Engineer: The surface this nanobody covers is a patch of strands and flanking helices on a putative pre-16S rRNA nuclease from Candidatus Beckwithbacteria.

The target sequence is: MKYLAIDYGQKHIGLAISEGILAEPFGQFDSEADDKTVAKIIKICQEEQIDELVLGISENQMAVKVKAFAQILSQNLTLKIHLQDETLSSQLAKKHLLESGAKRKKRQTQNHQIAAAIILQEFLDNR

The starting nanobody is: QVQLQESGGGLVQPGGSLRLSCAASGTDISYGRMGWYRQAPGKERELVASILGLDRTDYAESVEGRFTISRDNVKNTLYLQMNSLKPEDTAMYYCRDVVEDSWGQGTQVTVSS

Here is the predicted structure of the unmutated complex.
Amino acid sequence: MKYLAIDYGQKHIGLAISEGILAEPFGQFDSEADDKTVAKIIKICQEEQIDELVLGISENQMAVKVKAFAQILSQNLTLKIHLQDETLSSQLAKKHLLESGAKRKKRQTQNHQIAAAIILQEFLDNR
Amino acid sequence: QVQLQESGGGLVQPGGSLRLSCAASGTDISYGRMGWYRQAPGKERELVASILGLDRTDYAESVEGRFTISRDNVKNTLYLQMNSLKPEDTAMYYCRDVVEDSWGQGTQVTVSS
């Protein structure tokens, strides 16, 4: 079972992948209009032969945007899409990770793929 | 802005070696999926090698055992070590950040007798 997890943000999209048990960072890119973001996700799913998607969601103002993004994905893909509720400890780990990425500012502030791996690992551990 | 700059191509005799480099800027390539692709005249672009994480690598069957993909996280640079080169390895070689879907300009490798 091959999973792709998406850390959907307004400025950055982080990705992680798993073939069953362990989540690994897979890359990140800057957010654009949702149609362009969806097109990138579709291409990745085809190239990597992804079976199911995992989308991180938390109890904040982004939840509405994440659900809307999930709807657009479901209109363009036949893959099952899981909404993974992020625990407080996972949210704090992501916050710490993203703040600590400031060294080598140009490269290191873009650790969103590791944040996506945190989301995916939580999903895998709780299935 | 993601920029990928390949170098290290050239003309080499069969059996020779080359090392391709891909310097990345505007993205951190330390863990994400990166790949080397090639396109010979009149053929479709094909995956040659890919790397994910620290040491997960995949190779096209035609290059397995002869080519090695690696990266230097300090220099933010992807490499392709090419040994035992054959005339059929002649192609334009491209570096790709898979998630960004960003490509370099390519570097020519020519293996000729």

How do they meet?

Analyst: Every structure and binding outcome here is a prediction from modeled complexes, not a measurement. Numbering is sequential along each chain. The binder's Tyr31 rests on target Pro25, its Arg33 and Leu52 on Phe26, and its Val99 on Leu15 and the stretch from Phe26 to Phe29. Salt bridges join binder Arg33 to Glu48, Arg56 to Glu19 and Glu24, Arg96 to Glu47, and Asp101 to Lys43.

Engineer: With that as the parent, should S30Q+G32N go into affinity maturation?

Analyst: No, it is predicted to undermine binding severely. In CDR1, Ser30 has no lasting contact, while Gly32 grazes target Phe26, Gly27 and Gln113. The variant has no reliable pose, so neither larger side chain can be singled out.

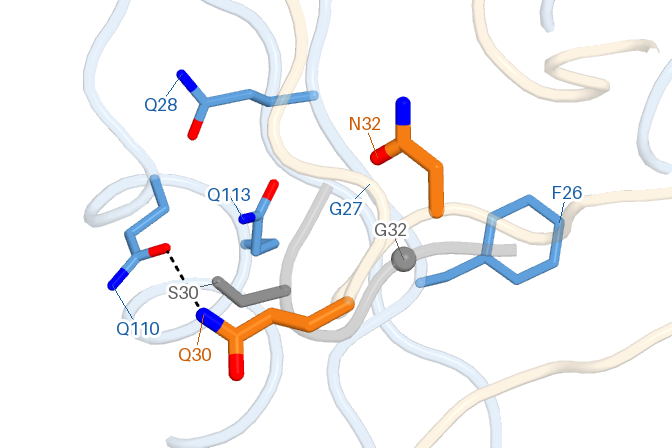
S30Q+G32N near target Phe26, Gly27 and Gln113, with old side chains gray, new ones orange and target residues blue. Dashes in these pictures mark polar contacts in a single prediction; the text follows the consensus of the predictions, so the two can differ.

Engineer: Does Y31T+G32N bind more tightly than the parent?

Analyst: No, less tightly, by prediction. It removes the ring that rests on target Pro25 and again adds a side chain at binder position 32. The model cannot place it with confidence, and the parent stays.

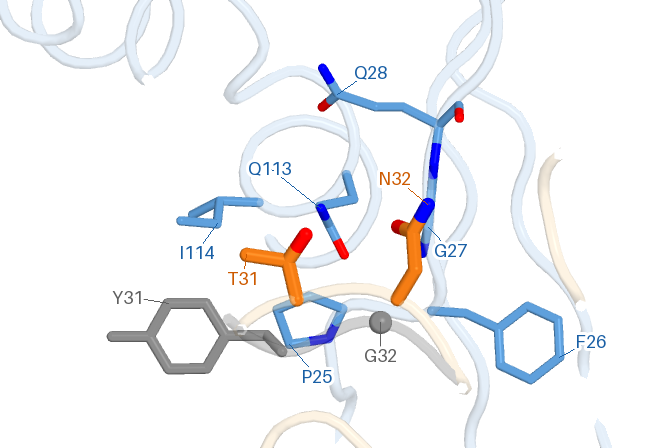
Y31T+G32N laid onto the parent's pose, near target Pro25, Phe26 and Gln113.

Engineer: After Y31T+R33K, does binding go down?

Analyst: No, predicted binding goes up, making this the new parent. Binder Thr31 trades packing on Pro25 for a hydrogen bond to target Gln113. Lys33 keeps the Glu48 salt bridge and Phe26 packing, adds a backbone-to-backbone hydrogen bond with Phe26, and no longer sits near the target's like-charged Lys2. The slimmer pair may let CDR1 settle against the strand.

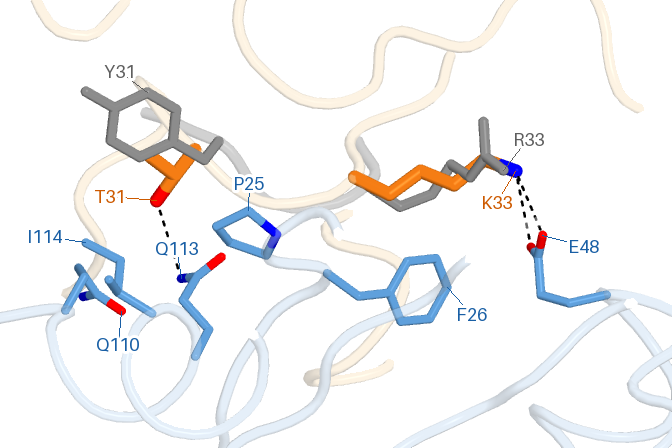
Y31T+R33K beside target Phe26, Glu48 and Gln113.

Engineer: Is G32Y+K33R worth taking forward?

Analyst: No, it looks very damaging to predicted binding, and no dependable pose emerges. The parent's Gly32 hydrogen-bonds through its backbone to target Gln113, where a ring may not fit. Restoring arginine also puts Lys33's backbone bond at risk.

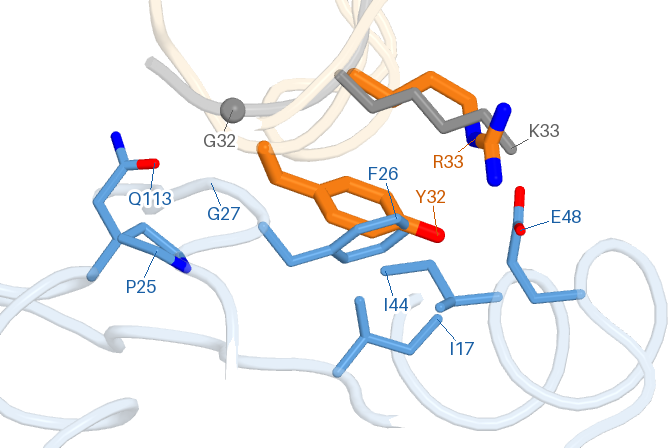
G32Y+K33R laid onto the parent's pose, near target Phe26, Glu48 and Gln113.

Engineer: Is L52A+V99I a tighter binder?

Analyst: No, it is modeled as weaker. In CDR2, Ala52 only brushes target Phe26, and in CDR3, Ile99 loses valine's packing on Leu15, Phe26 and Gln28. The pose shifts: binder Thr31 gains Gln28 and Thr109, but it and Gly32 release Gln113. Poorer coverage of the Phe26 ring is a plausible cause.

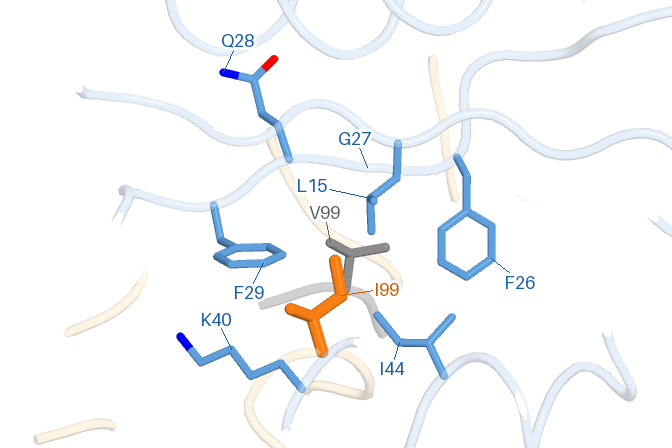
V99I among target Leu15, Phe26, Phe29 and Ile44.

Engineer: Does binding fall with T31S+L52D?

Analyst: Yes, it is predicted to fall sharply, with no trustworthy pose. Binder Ser31 retains a hydroxyl that could reach target Gln113. Asp52, however, puts a negative charge where leucine covers Phe26, near acidic Glu24, so it is the likelier culprit.

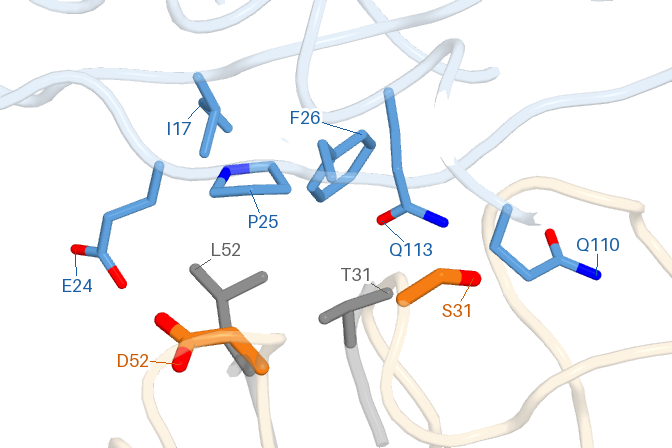
T31S+L52D laid onto the parent's pose, near target Glu24, Phe26 and Gln113.

Engineer: Should L52I+D101G go into the maturation round?

Analyst: No, it is expected to weaken binding. Binder Ile52 still lies against target Phe26, but Gly101 in CDR3 forfeits the Lys43 salt bridge. That loss may outweigh a new hydrogen bond from binder Val99's backbone to Lys40.

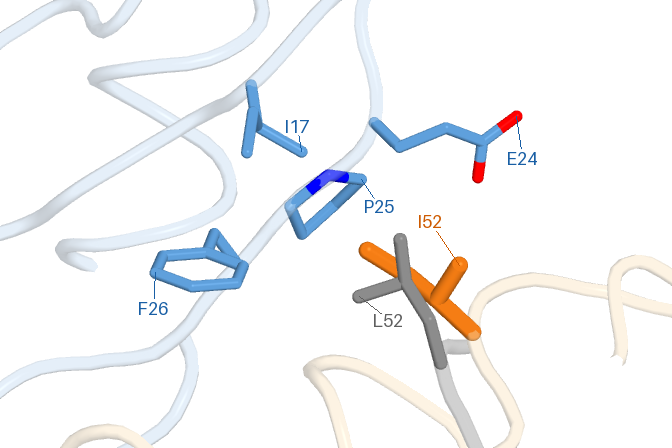
L52I beside target Ile17, Glu24 and Phe26.

Engineer: Does G26V+R96S hold the target more tightly?

Analyst: No, about as tightly in the prediction, so the parent stays. Binder Ser96 gives up the Glu47 salt bridge but escapes the like charge of Lys43, and Asp101's bridge to Lys43 also goes. In CDR1, Val26 and Asp28 gain backbone hydrogen bonds with target Gln108. Gains and losses may cancel.

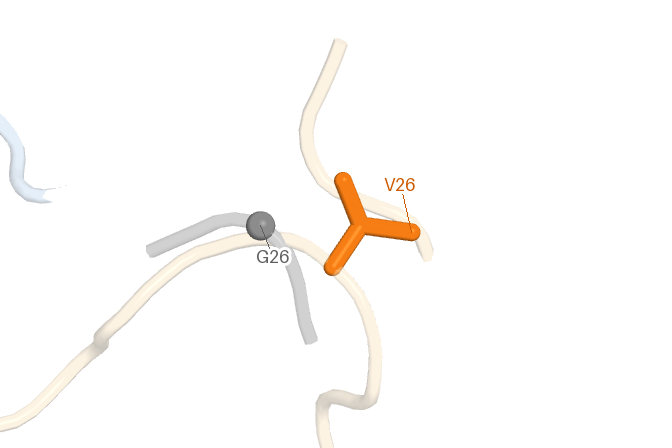
G26V, with the parent laid onto the new pose and no target residue close enough to draw.

Engineer: After G32F+K33R, does binding drop?

Analyst: Yes, steeply in the model, which finds no convincing pose. As with tyrosine, a ring may crowd the spot where binder Gly32 meets target Gln113. Both variants also restore Arg33, so the effects cannot be separated.

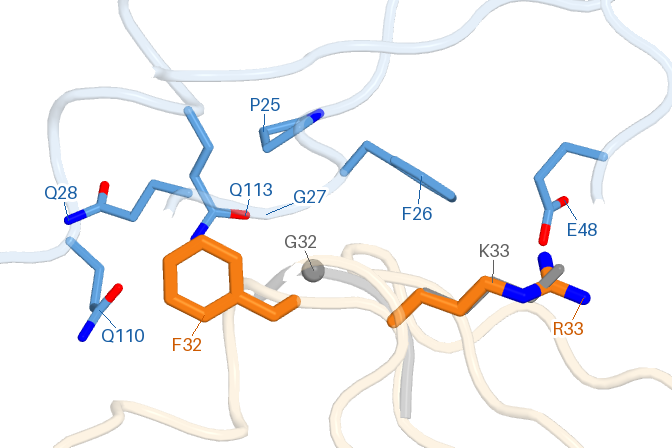
G32F+K33R laid onto the parent's pose, near target Phe26, Glu48 and Gln113.

Engineer: Does L52A+V98E belong in affinity maturation?

Analyst: No, the predicted loss of binding is large and the pose is unresolved. Alanine again shortens the binder's cover for target Phe26. Binder Val98 lies at the fringe of Phe26, Glu47 and Glu48, whose acids would probably repel a glutamate.

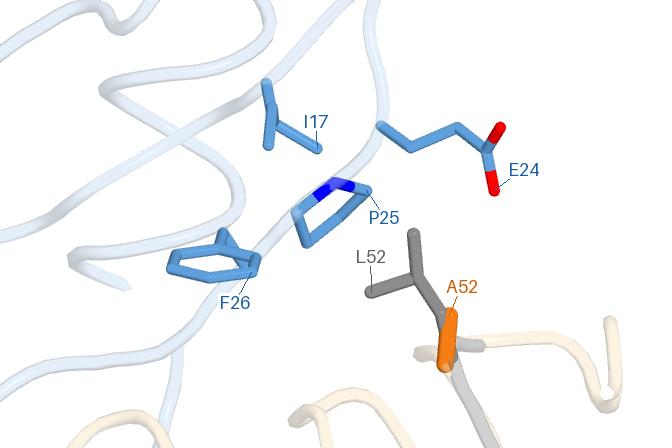
L52A laid onto the parent's pose, near target Ile17, Glu24 and Phe26.

Engineer: Does G32D+R96K bind more tightly?

Analyst: No, far less tightly by prediction, and without a settled pose. Binder Lys96 retains the charge that pairs with target Glu47. Asp32 brings a charge close to the target strand, where shedding its water could be costly, though neither mutation is tested alone.

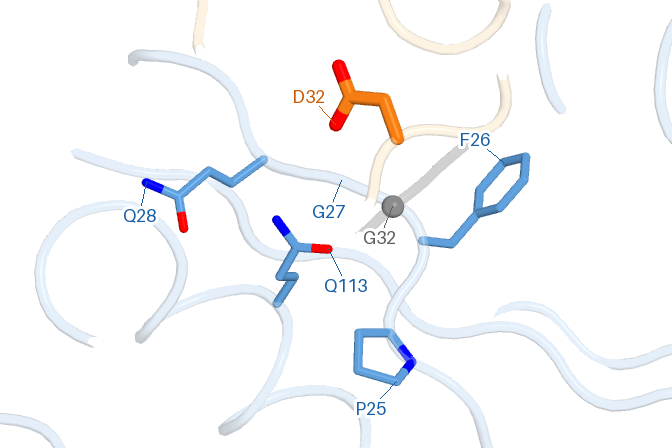
G32D near target Phe26, Gly27, Gln28 and Gln113.

Engineer: Does G32N+R56K lower binding?

Analyst: No, it raises predicted binding and becomes the parent. Binder Asn32 lies against target Gly27 and hydrogen-bonds to the Gln28 backbone, a natural job for a short amide. Lys56 touches Glu24 but lacks arginine's salt bridges. Binder Ser30 gains a backbone hydrogen bond to Gln110, and Thr31 moves from Gln113 to Gln28 and Thr109. The earlier Asn32 variants carry Arg33 and Arg56, so asparagine's value may depend on its background.

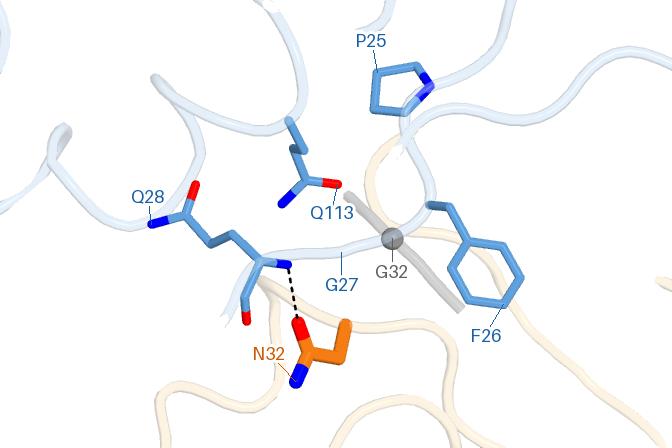
G32N beside target Gly27, Gln28 and Gln113.

Engineer: Should E100V+D101K be carried forward?

Analyst: No, it is predicted to harm binding badly, and the pose becomes uncertain. Binder Glu100 and Asp101 pair with target Lys40 and Lys43. The variant removes both acids and points a positive charge at those lysines, which probably repel it.

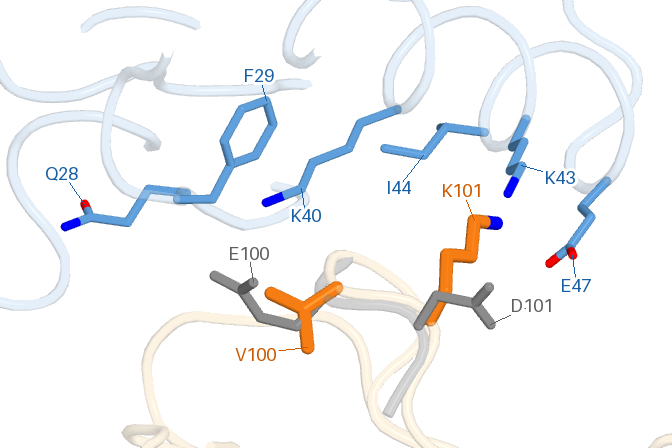
E100V+D101K near target Phe29, Lys40 and Lys43.

Engineer: Is binding tighter with N32L+L54Y?

Analyst: No, it is computed to be much weaker. Binder Leu32 still touches target Gly27, but its side chain cannot hydrogen-bond to the Gln28 backbone. Tyr54 keeps leucine's packing on Pro25 and adds a backbone bond to Glu24. Binder Ser30 loses Gln110, and Thr31 returns to Gln113. These mixed exchanges do not fully explain so large a drop.

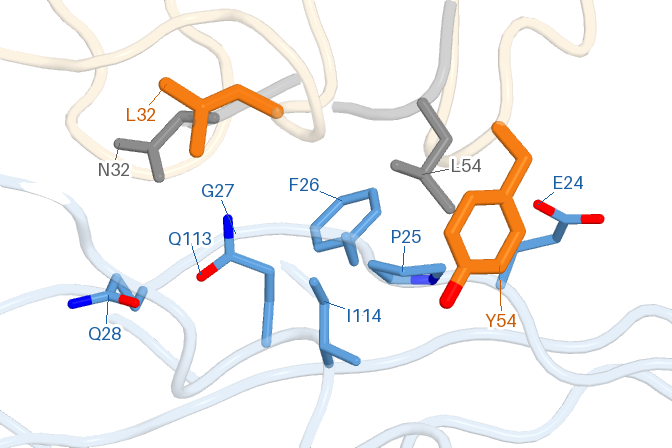
N32L+L54Y beside target Glu24, Pro25, Gly27 and Gln28.

Engineer: After S30V+G53S, does binding decline?

Analyst: No, it improves in the prediction, and this becomes the parent. Both binder positions keep their backbone hydrogen bonds to target Gln110. Ser53 in CDR2 also nestles against Pro25 and hydrogen-bonds to Gln113 and the Phe26 backbone, while Thr31 releases Gln28 and Thr109. A small hydroxyl linking strand and helix plausibly helps, though Val30 may contribute too.

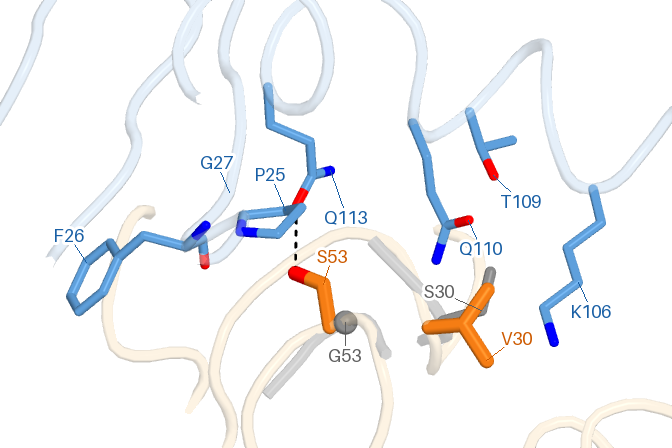
S30V+G53S among target Pro25, Phe26, Gln110 and Gln113.

Engineer: Should N32E+V98T enter the maturation round?

Analyst: No, predicted binding suffers greatly, and no pose is credible. Binder Glu32 replaces the amide that bonds to target Gln28 with a longer, charged group that normally cannot donate a hydrogen bond. Thr98 adds polarity where valine skirts Phe26 and Ile44. Either could hurt.

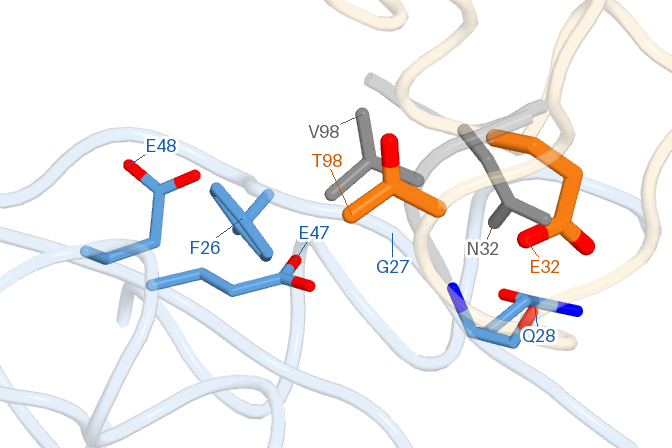
N32E+V98T near target Phe26, Gln28 and Glu48.

Engineer: Does T31D+N32Q bind more tightly than the parent?

Analyst: No, less tightly, according to the model. Binder Gln32 keeps the bond to the target's Gln28 backbone but loses the Gly27 packing. Asp31 gains contacts with Gln28 and Thr109, yet binder Ser53 loses its bond to Phe26 and Asp28 leaves Thr109. The longer amide may fit less snugly, or the new charge may be costly.

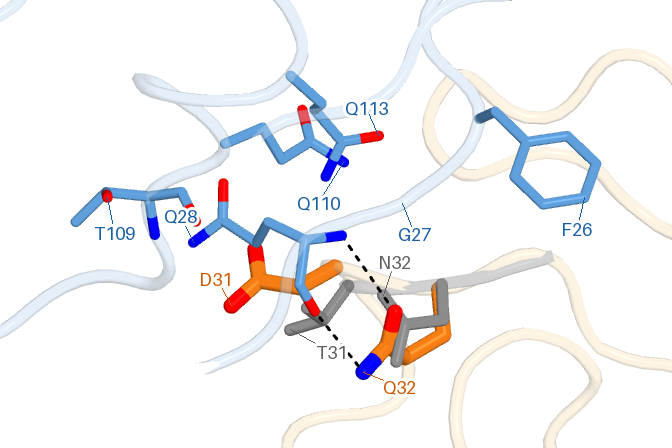
T31D+N32Q beside target Gly27, Gln28, Thr109 and Gln113.

Engineer: Does binding go down after D28H+N32W?

Analyst: Yes, heavily by prediction, with no firm pose. His28 replaces the binder aspartate resting on target Thr109. Trp32 is probably too bulky for asparagine's place against Gly27, consistent with the other aromatic variants there.

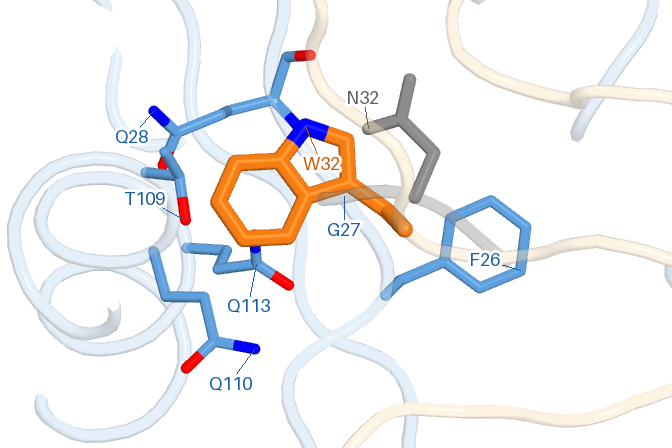
N32W laid onto the parent's pose, near target Gly27, Gln28 and Gln113.

Engineer: Which design comes out best?

Analyst: The one carrying S30V+Y31T+G32N+R33K+G53S+R56K. It is predicted to bind far better than the starting nanobody, with a confidently modeled interface.

Its sequence is: QVQLQESGGGLVQPGGSLRLSCAASGTDIVTNKMGWYRQAPGKERELVASILSLDKTDYAESVEGRFTISRDNVKNTLYLQMNSLKPEDTAMYYCRDVVEDSWGQGTQVTVSS

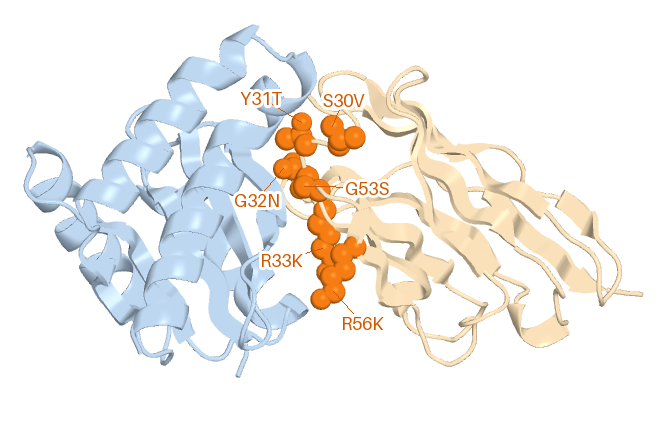
The whole final complex, with the target pale blue, the binder pale orange and side chains that differ from the start as orange spheres.

Engineer: What does this target want from a binder?

Analyst: The predictions favor compact residues that hydrogen-bond to the target's strand backbone and neighboring helix. Binder Asn32 bonds to Gln28, Lys33 to Phe26, and Ser53 to Phe26 and Gln113, while the backbones of Val30 and Thr31 hold Gln110 and Gln113. They also favor aliphatic cover, with binder Leu52 and Val99 on Phe26 and Leu54 on Pro25. Around that core, charges are complementary: binder Lys33, Lys56 and Arg96 face Glu48, Glu24 and Glu47, and Glu100 and Asp101 face Lys40 and Lys43. Arg96 looks negotiable.

Mutations come in pairs, so individual credit is an inference. Still, the predictions argue against bulky, greasy or acidic side chains at binder position 32, shrinking or charging Leu52, an acid at 98, and stripping the acids from 100 and 101.